Interviewer: What is the target?

Designer: It is the beta subunit of benzoate/toluate 1,2-dioxygenase from Novosphingobium.

Interviewer: The target sequence is MSQALTYEAARDLLYREALLMDSGRYAEWLALFTPDIEFWMPTWRDEVTLSDDPDRELSLIYYRGRRNLEDRIMRLQSGLSVASSPTPRVVHQVSNILVTDAELGAVSAAFTCHRFDVRMDRADVFFGRYEYRLVHAEAGWSIARKKIILLNDTIPTVVDINAI

The starting design, an 81-residue minibinder, is DEDEEERRRRKARIREMLYDLQNDLHDAMQEYIYYYYVRRRELRRRGDDGDEEEELKKEMQEVVKLFFELQRILREIRRSV

Where is the site?

Designer: The binder's two helices face a target helix carrying Arg67, Asp71, Arg72 and Arg75, along with nearby strands and loops. All the complexes are models, so the binding outcomes are predictions rather than measurements.

Interviewer: The first candidate has R15S and Q71R. How does it compare with the start?

Designer: It is predicted to be deleterious. Binder Arg15 had no lasting contact, and Gln71 only grazed target Leu58. The candidate cannot be placed reliably, so contacts offer no explanation. The start remains the baseline.

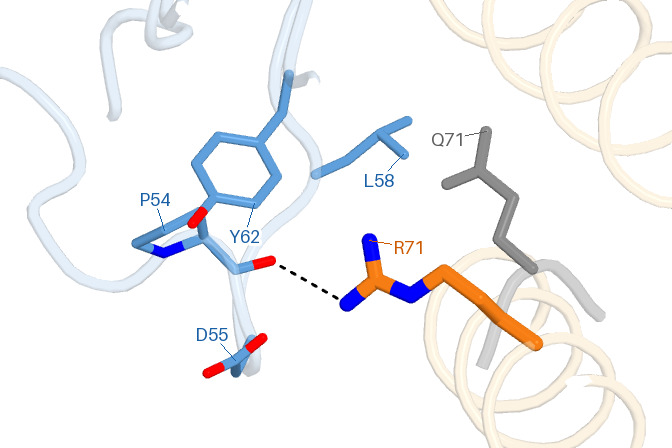
Q71R near target Pro54, Asp55, Leu58 and Tyr62, with the old side chain gray, the new one orange and target residues blue. Only one of the repeated predictions is pictured each time, with dashes for its possible hydrogen bonds; the description keeps to bonds found in a majority of the models.

Interviewer: What about E31R, Y34A and V64G?

Designer: Together they are predicted to be beneficial, and become the baseline. In helix 1, Tyr34 lay against target Pro156, Thr157 and Val158, whereas alanine meets Ile155. Binder Gln30 now reaches Val158, so removing the ring may let the helix settle differently. Position 31 stays marginal, and Gly64 largely gives up target Leu58.

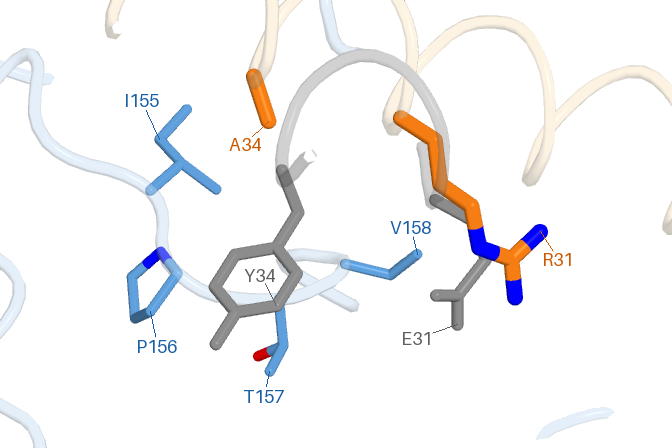
Y34A and E31R beside target Ile155, Pro156, Thr157 and Val158.

Interviewer: And F68L with R75N?

Designer: This pair is also predicted to be beneficial and is kept. On helix 2, Leu68 retains target Arg56 and Glu57 but drops the phenylalanine's contacts with Asp55 and Leu58. Neither binder residue at 75 holds a contact. New packing of binder Asn23 against target Asp71, and binder Arg78 against target Arg67, may contribute.

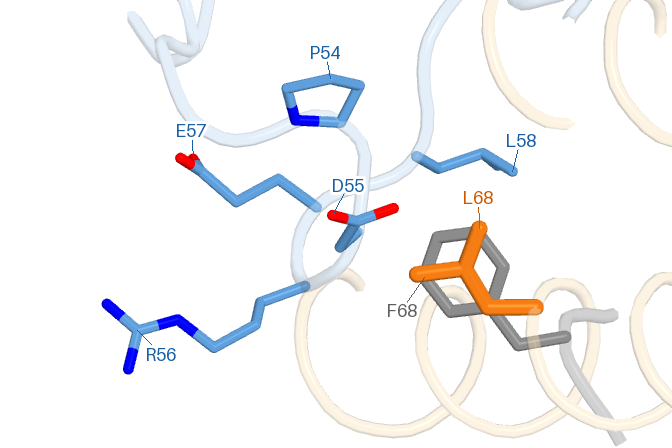
F68L beside the target loop from Pro54 to Leu58.

Interviewer: How do H26F, R44Q and R78E fare?

Designer: They are predicted to be neutral, so the baseline stands. Phe26 trades histidine's hydrogen bond to target Tyr63 for packing against Val158 and Asp160. Gln44 turns a salt bridge with target Glu47 into a hydrogen bond. Glu78 escapes the like charge of target Arg67 but faces Asp71, formerly a salt-bridge partner. Gains and losses may cancel.

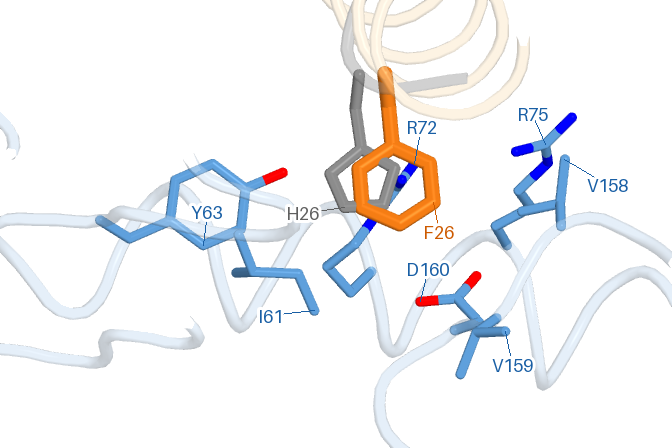
H26F among target Ile61, Tyr63, Arg72, Val158 and Asp160.

Interviewer: What do R15P and D27N do?

Designer: The predicted effect is deleterious. Asn27 lacks aspartate's charge and loses its salt bridges to target Arg72 and Arg75. Position 15 still has no partner, but proline could distort helix 1, so either mutation may be responsible.

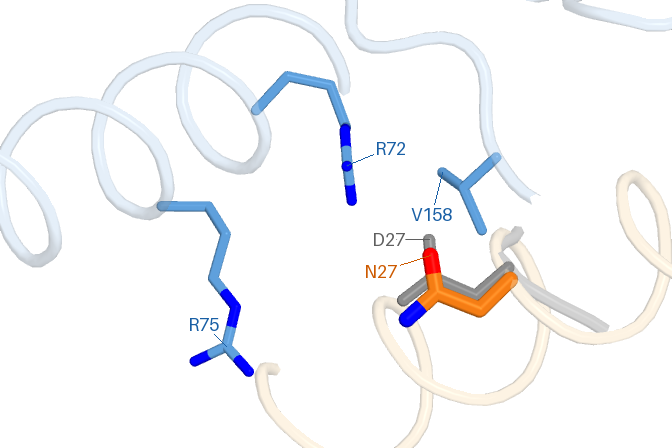
D27N near target Arg72, Arg75 and Val158.

Interviewer: Suppose the mutations are Y19F, A34S and R44E?

Designer: That set is predicted to be deleterious. Phe19 still rests against target Asp71 and Met74 but, without a hydroxyl, loses the hydrogen bond to Arg75's backbone. Ser34 only brushes target Ile155, and Glu44 replaces attraction to target Glu47 with likely repulsion.

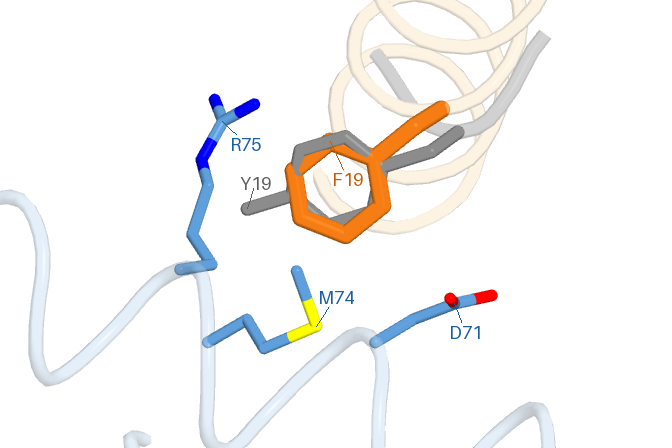
Y19F beside target Asp71, Met74 and Arg75.

Interviewer: What happens with R41H and K57S?

Designer: The prediction is neutral, and neither is kept. Binder Arg41 loses its salt bridge to target Asp153 and its hydrogen bonds there and at Thr154. Binder Lys57 loses its bridge to target Asp46. These links seem dispensable, perhaps because water competes for them.

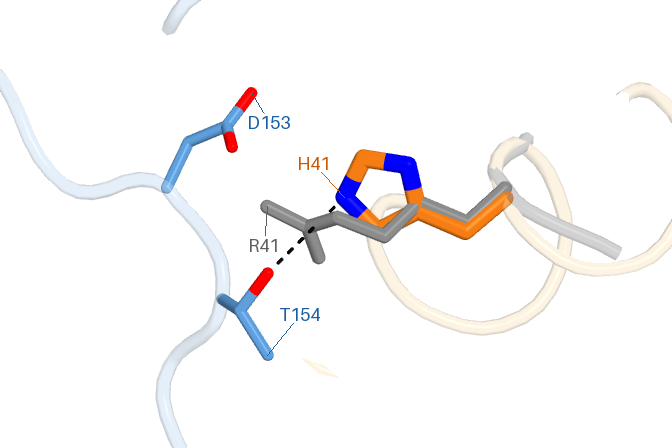
R41H near target Asp153 and Thr154.

Interviewer: And D24P, H26S and Y37V?

Designer: They are predicted to be strongly deleterious. Binder Tyr37 nestled among target Thr43, Trp44, Asp153 and Ile155, hydrogen-bonding to Trp44's backbone; valine scarcely reaches Asp153. Ser26 gives up most of histidine's contacts. Pro24 loses a salt bridge to target Arg75 and may kink the helix.

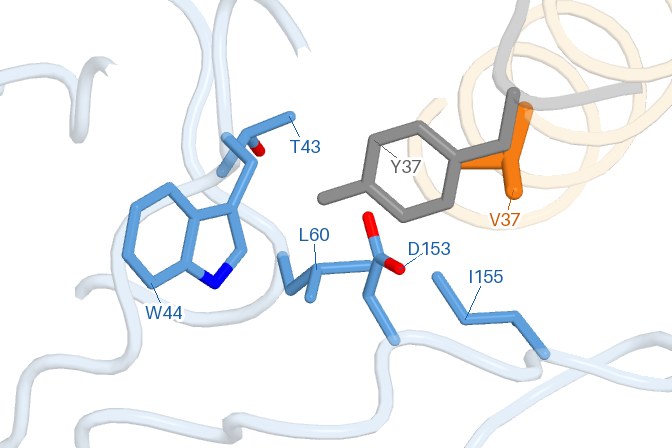
Y37V among target Thr43, Trp44, Leu60, Asp153 and Ile155.

Interviewer: How about N23A, Y37K and F67D?

Designer: Again the predicted effect is strongly deleterious. Ala23 cannot make asparagine's hydrogen bonds to target Asp71 and Arg72. Lys37 keeps only target Asp153, suggesting that length cannot replace the ring. Binder Asp67 still meets target Leu58, but a charge is a poor partner for that greasy side chain.

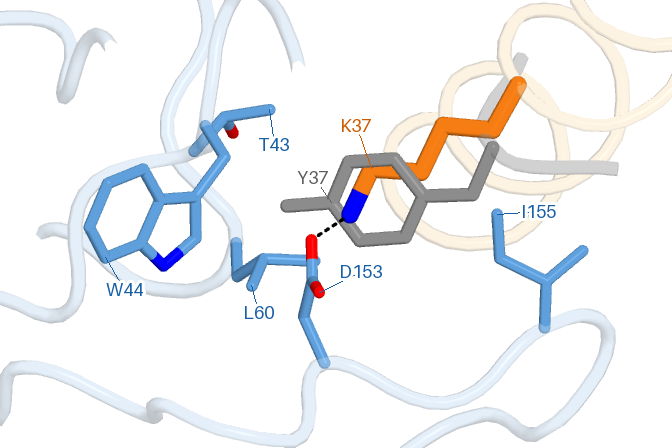
Y37K near target Thr43, Trp44, Asp153 and Ile155.

Interviewer: What comes of R15K, R41Y and R78H?

Designer: The combination is predicted to be deleterious. Position 15 remains unengaged. Tyr41 loses target Asp153 and Thr154, and His78 loses target Arg67 and Asp71. Arginine at either position was replaced in neutral candidates, so those losses alone may not explain the result.

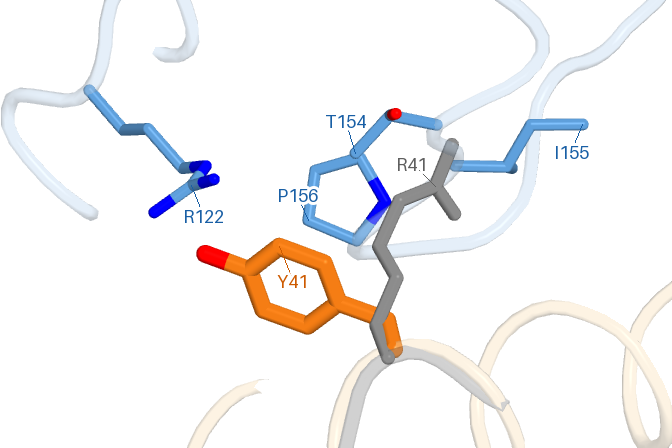
R41Y near target Arg122, Thr154, Ile155 and Pro156, with the old binder laid onto the new pose.

Interviewer: And E53A with R79D?

Designer: This candidate is predicted to be beneficial and becomes the baseline. At the end of helix 2, Arg79 had no partner, while aspartate forms a salt bridge with target Arg67. Binder Asp20 and Arg40 also gain bridges, to target Arg75 and Glu47. Position 53 stays out of contact, so the charge reversal is the likelier cause, though it isn't isolated.

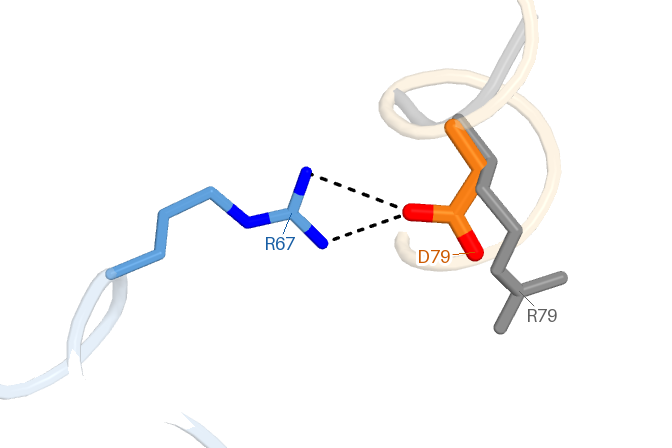
R79D beside target Arg67.

Interviewer: What about Y36L, R44E and L68I?

Designer: A strongly deleterious change is predicted. Leu36 loses tyrosine's packing and hydrogen bond with target Arg45, and Glu44 again confronts target Glu47. Ile68 keeps leucine's contacts and adds target Asp55, so the helix 1 mutations look more suspect.

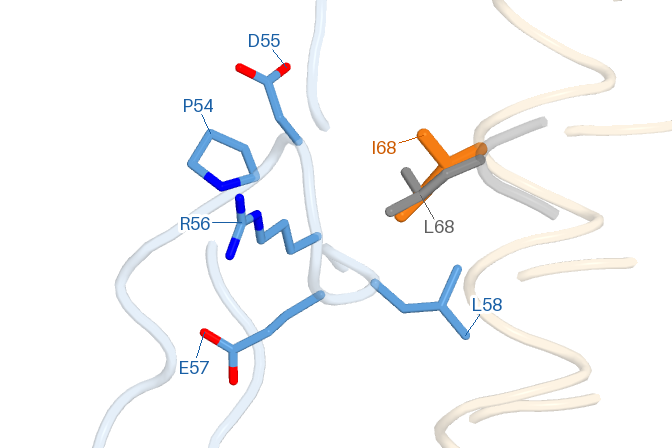
L68I beside target Asp55, Arg56 and Glu57.

Interviewer: How does Y37V do when paired with Q71R?

Designer: The pair is predicted to be deleterious. Binder Arg71 gains hydrogen bonds to the backbones of target Pro54 and Tyr62, where glutamine had no steady contact. But Val37 again vacates the tyrosine's niche, and binder Gln30, Ile33 and Ala34 lose contacts too, which probably outweighs the gain.

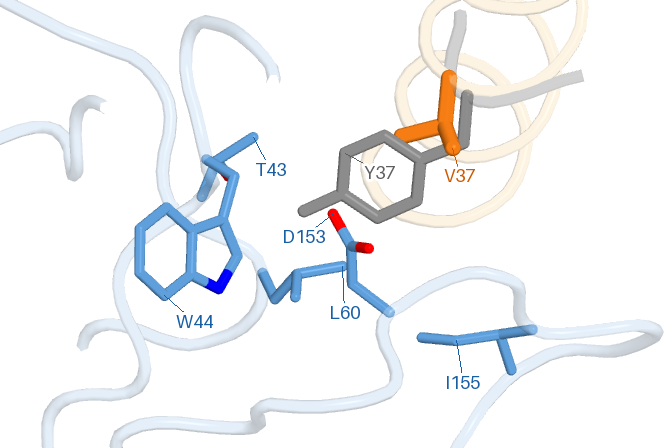
Y37V near target Thr43, Trp44, Leu60, Asp153 and Ile155.

Interviewer: And D27E, R44S and R78M?

Designer: These are predicted to be deleterious. Glu27 keeps the charge yet loses the bridges to target Arg72 and Arg75, suggesting that length matters too. Ser44 reduces the bridge with target Glu47 to a hydrogen bond. Met78 still touches target Arg67 but cannot pair with Asp71.

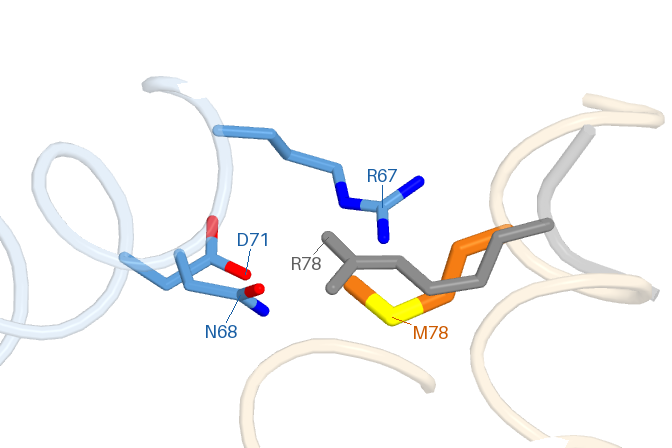
R78M near target Arg67, Asn68 and Asp71.

Interviewer: What do M29K, R40Y and K57F bring?

Designer: They are predicted to be beneficial and form the new baseline, in a shifted pose. Tyr40 and Phe57 give up salt bridges to target Glu47 and Asp46, and both lie against target Arg45, with Tyr40 also hydrogen-bonding to its backbone. Aromatic rings suit arginine's flat, charged tip and long stem. Lys29 swaps methionine's contact with target Leu58 for a hydrogen bond to Ser59's backbone, while binder Tyr32 takes up Leu58.

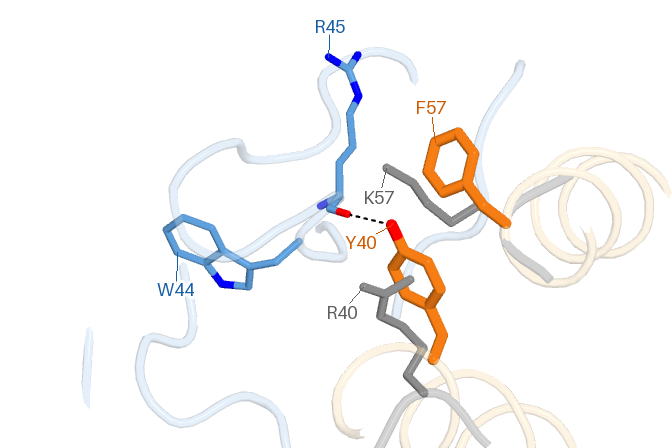
R40Y and K57F beside target Trp44 and Arg45, with the old binder laid onto the new pose.

Interviewer: And N23R, K29M and D49S?

Designer: That trio is predicted to be strongly deleterious. Arg23 loses asparagine's hydrogen bonds to target Arg72 and Arg75 and puts a positive charge beside the latter. Met29 loses the bond to target Ser59, while loop position 49 stays out of contact. The pose shifts, and binder Tyr19 leaves target Asp71, Met74 and Arg75.

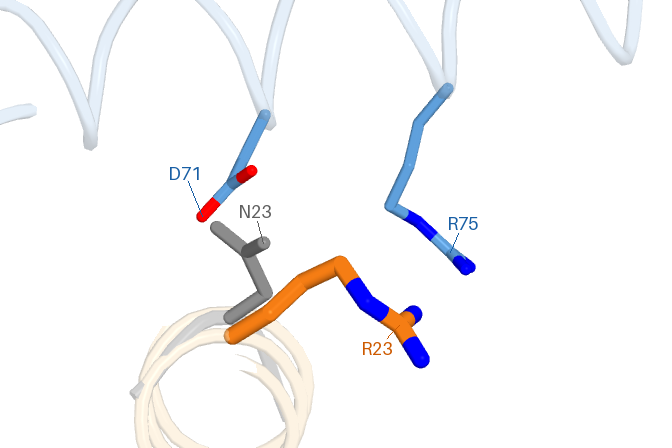
N23R near target Asp71 and Arg75, with the old binder laid onto the new pose.

Interviewer: Which design is best overall?

Designer: The baseline carrying M29K, E31R, Y34A, R40Y, E53A, K57F, V64G, F68L, R75N and R79D. It is predicted to bind far better than the start, with a confidently modeled interface. Its sequence is DEDEEERRRRKARIREMLYDLQNDLHDAKQRYIAYYYVRYRELRRRGDDGDEAEELFKEMQEVGKLFLELQRILNEIRDSV

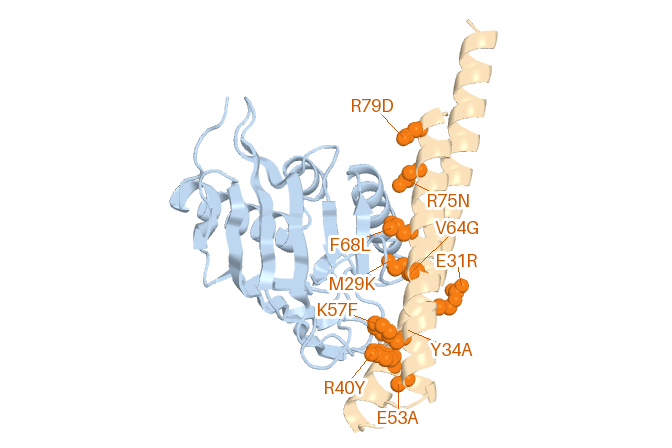
The final complex, with the target pale blue, the binder pale orange and side chains that differ from the start as orange spheres.

Interviewer: What does this target want from a binder?

Designer: Mutations always came in groups, so single positions are inferences. Against target Arg72 and Arg75, the predictions favor short polar or acidic side chains, binder Asn23 and Asp27, with Tyr19 alongside. They favor an acid at binder 79 for target Arg67 and a positive charge at binder 44 for target Glu47. They also favor aromatic rings: binder Tyr37 between target Thr43 and Asp153, and binder Tyr40 and Phe57 against target Arg45. Alanine appears to suffice at binder 34.

They disfavor replacing binder Tyr37 with valine or lysine, putting proline into helix 1, and placing like charges opposite target Glu47 or Arg75.